# Reading a nanobody interface, mutation by mutation

The target is a bacterial antibiotic biosynthesis monooxygenase.

Target sequence: MIVEYIRYSIPEDGRDAFVDAYERAARALAASQHCLTYELSSCDEDPSQYVLRIEWDSSKGHLEGFRRSEHFRAFLPHIQPYVKAIAEMRHYTPTRVAGAGGGHASG

Starting nanobody, numbered sequentially along the chain: EVQLVESGGGLVQPGRSLTLSCAASGSPLSDYRVGWYRQAPGKQRELVAAILGAATYYADSVKGRFTISRDNAKNSIYLQMNSLRPEDTALYYCARGRPFDDEMDYWGQGTQVTVSS

In silico complex, binder last:
């Protein structure tokens, strides 16, 4: 599993349109067998900042499966206007440190 | 038609600095993933640095010594190369590709960098 984080910096007058665009683009992510989860979040401390978190089944599934697929061709046009707003994009391999916190631990 | 033209290569002594430039025409670079690749004689072409939006990426061999930047008004990208070493000797290419795609669709002709005493 590979986790991708993409951080965007979006001006105030474009934030609703950005979220709407990602909602449309997310249909392509939801259709991909290689995308396990996706989540777009806004930053409370700085409302201009958004982070998209995507879990892919593997680097190969991301690179060869999704990026070569009809789903990528459906995804990209919605997000193309926001490429210049990308502030960071990184891929992470989960370590052994993961789990449910005390809010889920009930017996 | 998209054209990429590199400049700024040359012969420099080890430890010195050099700035490469890549000017684009035919399409704005700000919408694309853009990068610098290099190829030494007898070796495969390798990614040196890339930029997408404000996000930057560097090969481990150049991290801390090289800086990629972009000037959208000039439709250009740059590679500032500091603390040059003989192993940085190569033909340096500017390239661009679609965002989120690791394949490049347009390449420049290259500019030679030679680091030698």
């Amino acid at each position: 599993m590979i986790v991708e984080y993409i951080r965007y910096s979006i001006p105030e007058d474009g934030r609703d349109a950005f979220v709407d665009a990602y909602e449309r683009a997310a249909r392509a992510l939801a259709a991909s067998q290689h995308c396990l989860t996706y989540e777009l979040s806004s930053c409370d401390e700085d409302p201009s900042q958004y982070v998209l978190r995507i879990e892919w089944d593997s680097s190969k599934g991301h690179l060869e499966g999704f990026r070569r697929s009809e789903h990528f061709r459906a995804f990209l046009p919605h997000i193309q206007p926001y490429v210049k707003a990308i502030a960071e994009m990184r891929h992470y391999t989960p370590t052994r440190v993961a789990g449910a916190g005390g809010g889920h631990a009930s017996g | 038609e998209v054209q990429l033209v590199e400049s700024g290569g040359g012969l420099v002594q080890p430890g010195r600095s050099l700035t490469l430039s890549c000017a684009a025409s035919g399409s704005p670079l700000s919408d694309y993933r853009v990068g610098w690749y290099r190829q030494a004689p007898g070796k495969q072409r390798e990614l040196v640095a890339a930029i997408l939006g404000a996000a930057t990426y560097y090969a481990d061999s150049v991290k801390g010594r090289f800086t990629i930047s972009r000037d959208n008004a000039k439709n250009s990208i740059y590679l500032q190369m500091n603390s040059l070493r003989p192993e940085d000797t190569a033909l340096y290419y500017c390239a661009r590709g679609r965002p989120f795609d690791d394949e490049m669709d347009y390449w420049g002709q290259g500019t030679q960098v030679t680091v030698s005493s």

Every structure and every shift in binding described here is a computed prediction, with nothing measured.

## 1. D31Y/P99I

The nanobody's Asp31, in CDR1, makes a backbone hydrogen bond to target Gln80. Its Pro99, in CDR3, rests against target Leu76, Gln80 and Val83. What do tyrosine and isoleucine do here?

Result: Predicted affinity falls sharply, and the starting design remains the running best. No reliable binding pose emerges. Proline may hold CDR3 in shape, but either mutation could be responsible.

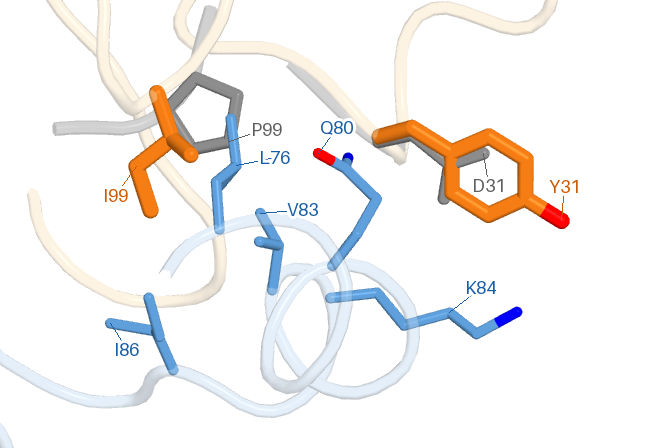
D31Y/P99I is overlaid on the earlier pose, with old side chains gray, new ones orange, and target residues, including Leu76, Gln80 and Val83, blue. Dashes in these pictures mark polar contacts in a single prediction; the description keeps to bonds found in a majority of the models.

## 2. A55M/D102L

Binder Ala55, in CDR2, touches target Glu88, while binder Asp102, in CDR3, touches target Leu63. How do two hydrophobic replacements fare?

Result: The variant ranks far lower, and its placement on the target is uncertain. Methionine may be too long for the space beside the target's strand, though its effect is not isolated.

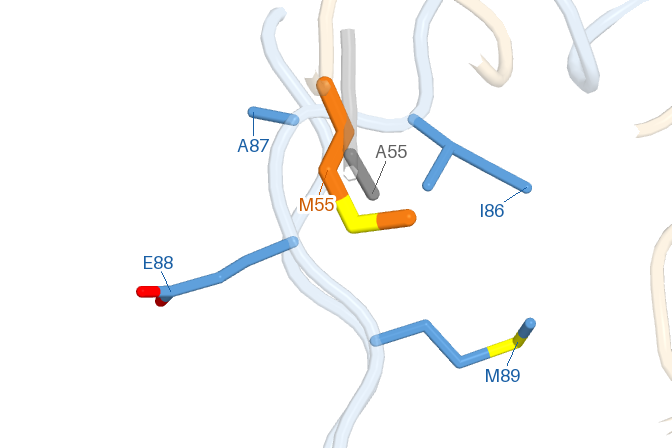
A55M is shown beside target Ile86, Ala87, Glu88 and Met89.

## 3. A54D/D102Q

Binder Ala54 forms a backbone-to-backbone hydrogen bond with target Ile86, and binder Asp102 meets target Leu63. What if the first gains a negative charge and the second loses one?

Result: This is a large predicted loss, with no dependable pose. One possibility is that aspartate, which is costly to strip of water, disturbs the close approach of the two backbones.

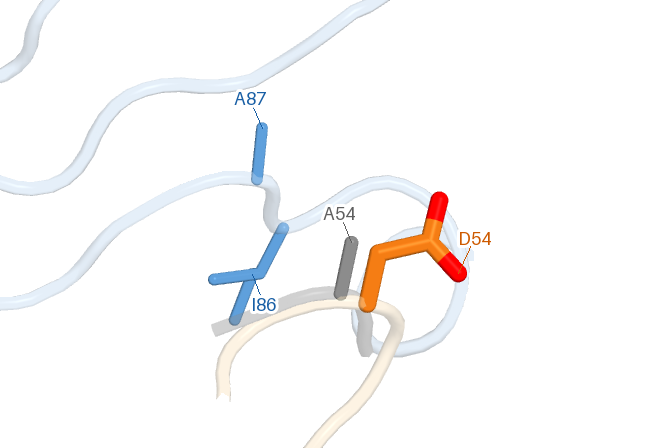
A54D appears next to target Ile86 and Ala87.

## 4. V34A

Val34, in the binder's CDR1, has no consistent contact with the target. Does trimming it to alanine matter?

Result: Predicted affinity is about the same, so valine stays. Alanine makes no lasting contact either, which fits a position outside the interface.

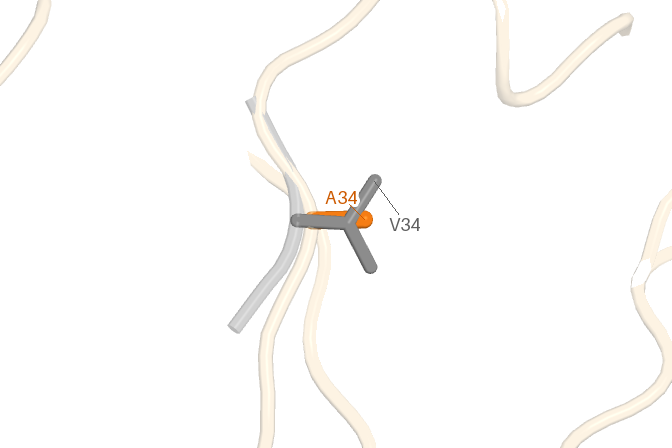
V34A is shown with no target residue near enough to draw.

## 5. D31L/Y57K

Binder Asp31 bonds to target Gln80 through its backbone. Binder Tyr57, in CDR2, lies against target Met89 and hydrogen-bonds to that residue's backbone. What follows when they become leucine and lysine?

Result: The variant is predicted to bind better and becomes the running best. Leu31 keeps the backbone bond, while Lys57 has no stable contact. Elsewhere, binder Ala54 now touches target Ala87, and binder Asp102 forms a salt bridge with target Arg67. The loops may settle in a way that outweighs the lost tyrosine contacts, but neither mutation can be credited alone.

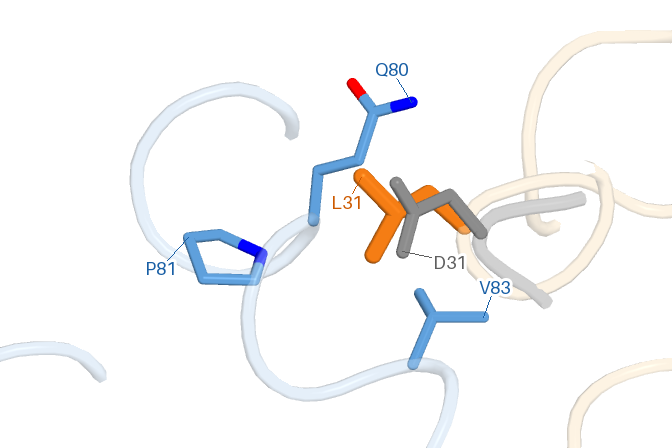
D31L is drawn with target Gln80, Pro81 and Val83.

## 6. R98H/D101N

In the running best, CDR3's Arg98 leans on target Phe72 and Leu76, near the like charge of target Arg68. Binder Asp101 forms a salt bridge with that arginine. What happens with largely neutral replacements?

Result: By the model, binding is much less likely. His98 keeps only target Leu76, Asn101 loses the salt bridge and just grazes target Arg67, and binder Phe100 loses target Val83. These losses plausibly outweigh any relief from charge repulsion.

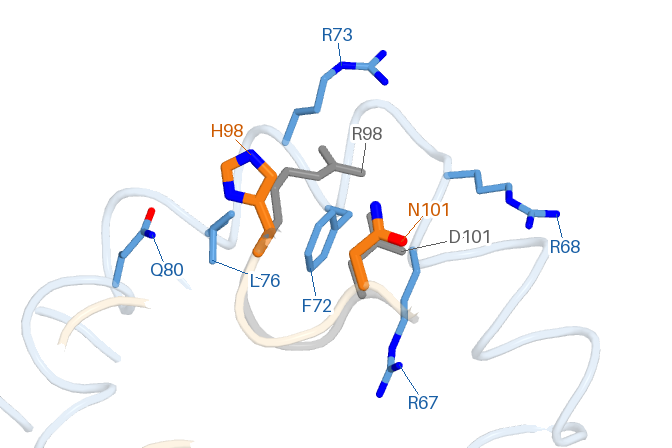
R98H/D101N is shown among target residues including Arg67, Arg68, Phe72 and Leu76.

## 7. L31F/R98E

Binder Leu31 holds the backbone bond to target Gln80, and binder Arg98 touches target Phe72 and Leu76 near Arg68. How do an aromatic ring and a reversed charge compare?

Result: The variant ranks far below the running best and cannot be placed with confidence. Glutamate could in principle attract target Arg68, but without reliable contacts the cause of the loss stays open.

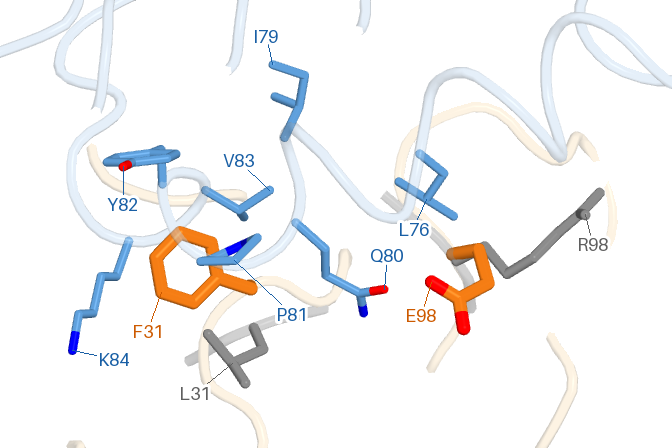
L31F/R98E is laid onto the earlier pose near target Leu76, Gln80, Pro81 and Val83.

## 8. R98Q/F100Y

Binder Phe100 sits in a pocket of target Ile6, Phe72, Phe75, Leu76, Ile79, Val83, Ile86 and Met89, with a backbone hydrogen bond to target Arg67. What if it gains a hydroxyl while binder Arg98, beside target Phe72 and Leu76, becomes glutamine?

Result: Predicted binding is far worse, and no trustworthy pose remains. Burying a hydroxyl among such oily side chains is probably costly, although R98Q may contribute.

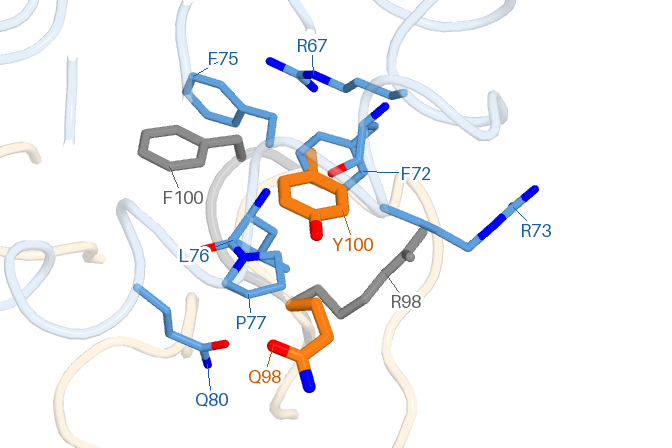
R98Q/F100Y is overlaid on the earlier pose beside target Arg67, Phe72, Phe75 and Leu76.

## 9. P99L

Binder Pro99 contacts target Leu76, Gln80 and Val83, along a helical surface. What does leucine do as the only mutation?

Result: Predicted affinity drops steeply, leaving the complex ill-defined. Hydrophobicity alone seems insufficient here. Proline's compact ring restrains the backbone and may aim the neighboring Phe100 into its pocket.

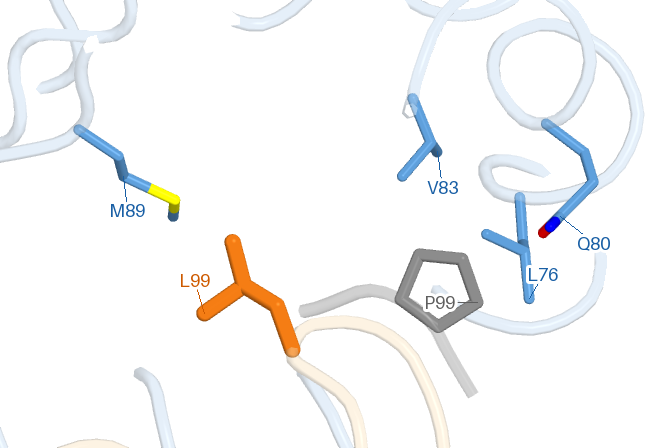
P99L is shown with target Leu76, Gln80, Val83 and Met89.

## 10. L31F/R98L

Binder Leu31, bonded through its backbone to target Gln80, again becomes phenylalanine. What if binder Arg98, against target Phe72 and Leu76, becomes leucine alongside it?

Result: The pair brings a large predicted loss and no convincing pose. Suspicion falls on L31F, shared with variant 7, but both variants also remove Arg98.

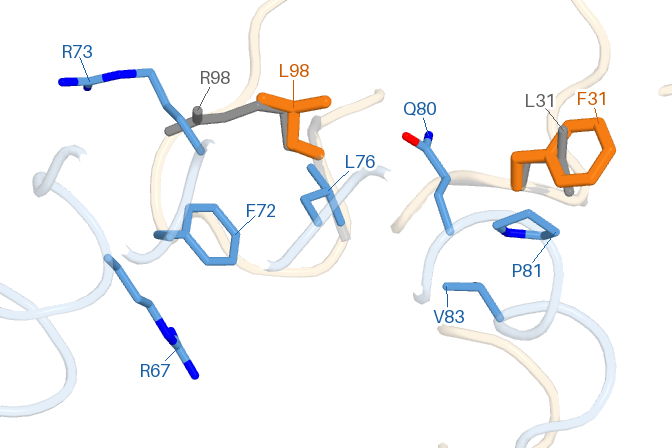
L31F/R98L is placed on the earlier pose near target Phe72, Leu76, Gln80 and Pro81.

## 11. P28D

Pro28, in the binder's CDR1, makes no sustained contact with the target. What does a more flexible, negatively charged residue do there?

Result: Predicted affinity rises, and P28D joins the running best. Asp28 makes no regular contact either, so contacts do not explain the gain. Loop shape or overall charge may be involved.

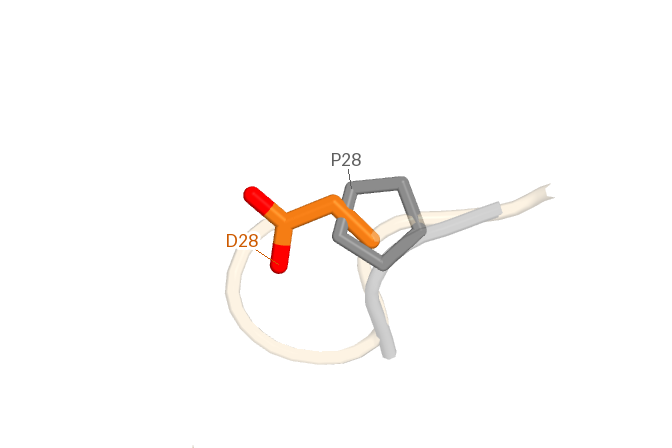
P28D is shown with no target residue within drawing distance.

## 12. R33T/R98L

Binder Arg33, in CDR1, has no consistent partner on the target, while binder Arg98 touches target Phe72 and Leu76. What comes of replacing both arginines?

Result: The variant ranks higher, and both mutations are carried forward. Thr33 has no stable contact, and Leu98 rests on target Leu76. Less positive charge may suit a site bearing Arg67 and Arg68, though neither mutation is isolated. Since R98L also appears in variant 10, its value may depend on the mutations around it, or L31F may have masked it there.

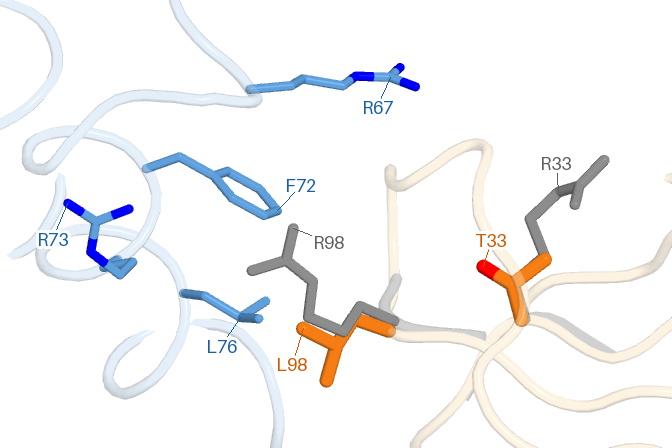
R33T/R98L is drawn with target Arg67, Phe72, Arg73 and Leu76.

## 13. G53M/P99E

Binder Gly53, in CDR2, brushes target Val83, Lys84 and Ile86, and binder Pro99 lies on target Leu76, Gln80 and Val83. How do methionine and glutamate fare?

Result: The model finds this variant far less likely to bind and gives it no settled position. Glutamate removes proline's restraint and puts charge near hydrophobic residues, while methionine may crowd CDR2.

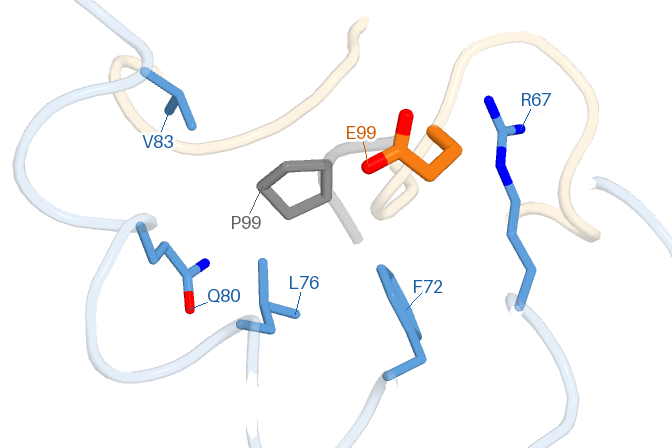
P99E is overlaid on the earlier pose near target Leu76, Gln80 and Val83.

## 14. D102F

By now, binder Asp102 only skims target Arg67 and Arg68. What does a large aromatic side chain change?

Result: The ranking is essentially unchanged, and Asp102 stays. Phe102 finds no lasting partner. Binder Phe100 gains packing against target Arg67, while binder Glu103 loses its packing against target Arg68, so the effects may cancel. This tolerance hints that the CDR2 mutations drove the losses in variants 2 and 3, although the background has since changed.

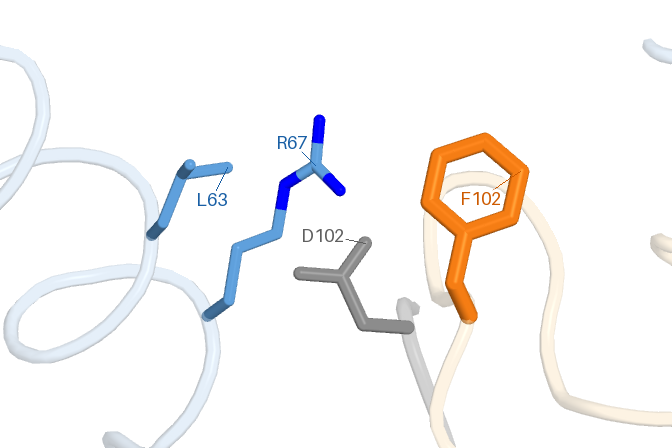
D102F appears with target Leu63 and Arg67.

## 15. F100H

Binder Phe100 still fills the pocket that includes target Phe72, Phe75, Leu76 and Met89. What happens with histidine's smaller, more polar ring?

Result: The variant is predicted to bind far worse, with no reliable pose. This single mutation isolates position 100, and the likely lesson, consistent with variant 8, is that the pocket prefers a wholly nonpolar ring.

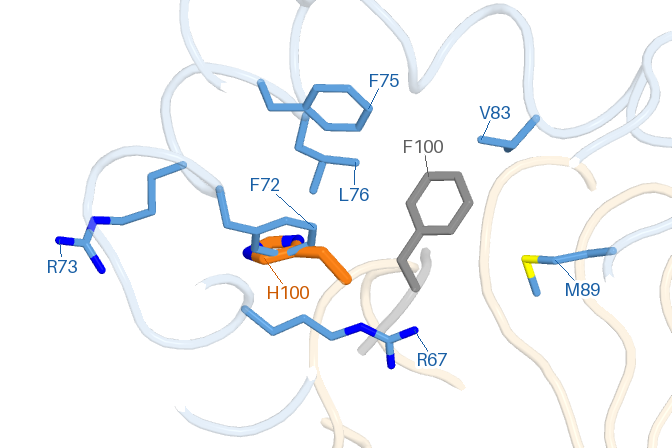
F100H is shown among target residues including Phe72, Phe75, Leu76 and Met89.

## 16. L52G

Leu52, in the binder's CDR2, nestles against target Val83 and Ile86. What does removing its side chain do?

Result: Predicted affinity falls a long way, and the binding geometry becomes uncertain. Those target residues also line the pocket for binder Phe100, so leucine probably extends the same hydrophobic cluster. Glycine may also loosen the loop.

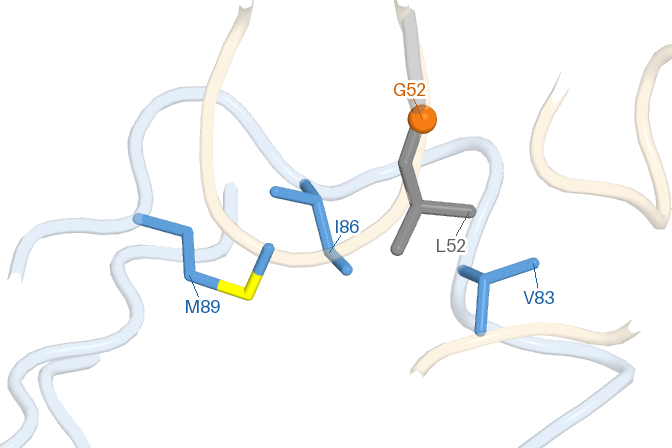
L52G is drawn beside target Val83, Ile86 and Met89.

## 17. G53W

Binder Gly53 makes only glancing contact with target Val83, Lys84 and Ile86. How does the largest side chain fare in place of the smallest?

Result: It ranks far lower, without a credible pose. There may be no room for bulk here, or the turn may need backbone angles that glycine adopts easily. Either reading fits variant 13.

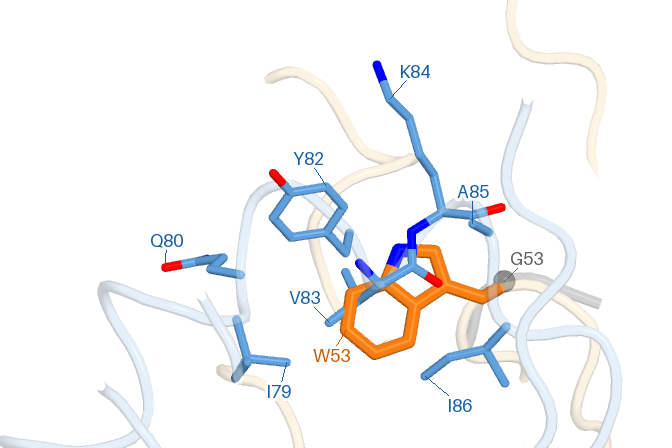
G53W appears among target residues including Val83, Lys84 and Ile86.

## 18. S30Q/P99S

Binder Ser30, in CDR1, touches target Lys84, and binder Pro99 touches target Leu76, Gln80 and Val83. What do glutamine and serine bring?

Result: The predicted loss is large, no clear pose emerges, and the running best stands. S30Q is not isolated, but every replacement tried for Pro99 accompanies a steep drop, which points to the proline.

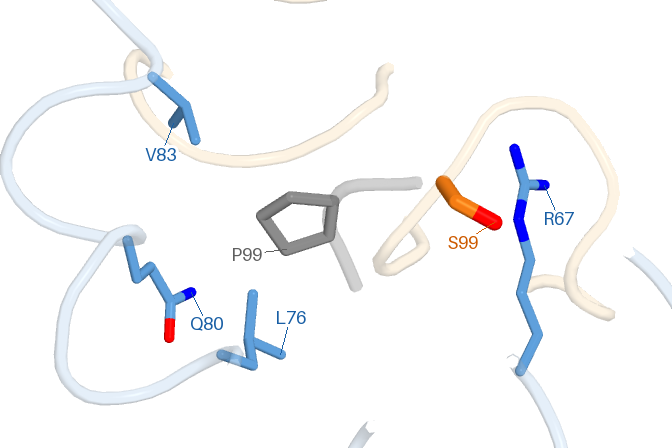
P99S is laid onto the earlier pose with target Arg67, Leu76, Gln80 and Val83.

## The final design and what this target wants

The best design overall is variant 12, which carries P28D/D31L/R33T/Y57K/R98L. It ranks far higher than the start, and its interface is predicted with confidence.

Final sequence: EVQLVESGGGLVQPGRSLTLSCAASGSDLSLYTVGWYRQAPGKQRELVAAILGAATKYADSVKGRFTISRDNAKNSIYLQMNSLRPEDTALYYCARGLPFDDEMDYWGQGTQVTVSS

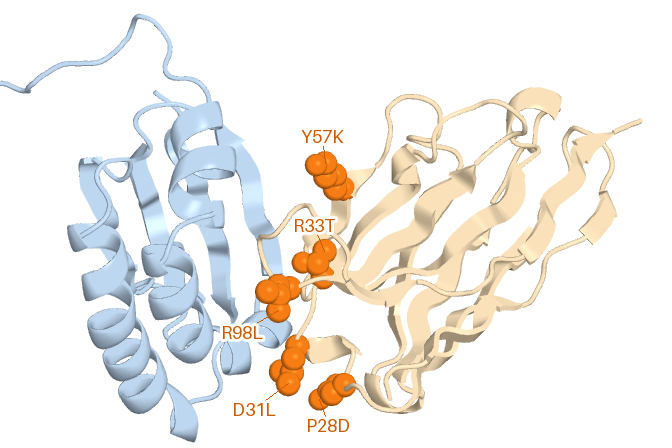
The final complex shows the target in pale blue and the binder in pale orange, with side chains that differ from the start as orange spheres.

The predictions favor a hydrophobic center, with binder Phe100 in the pocket between the target's helices and strands, rigid Pro99 beside it, and Leu52 covering target Val83 and Ile86. In CDR2 they favor small residues: Gly53, Ala54 and Ala55 let the loop run close to the target and hydrogen-bond to its Ile86 backbone.

Around that center, the binder's acidic Asp101 and Glu103 form salt bridges with target Arg68, and its Leu31 backbone bonds to target Gln80. The predicted gains come from this rim and from positions with no stable contact: Leu31 with Lys57, Asp28 alone, and Thr33 with Leu98.

The predictions argue against a polar ring at binder position 100, replacing Pro99, stripping Leu52 or adding bulk at 53. Less certainly, because these mutations come only in pairs, they also disfavor phenylalanine at 31, aspartate at 54, methionine at 55 and losing the charge at 101.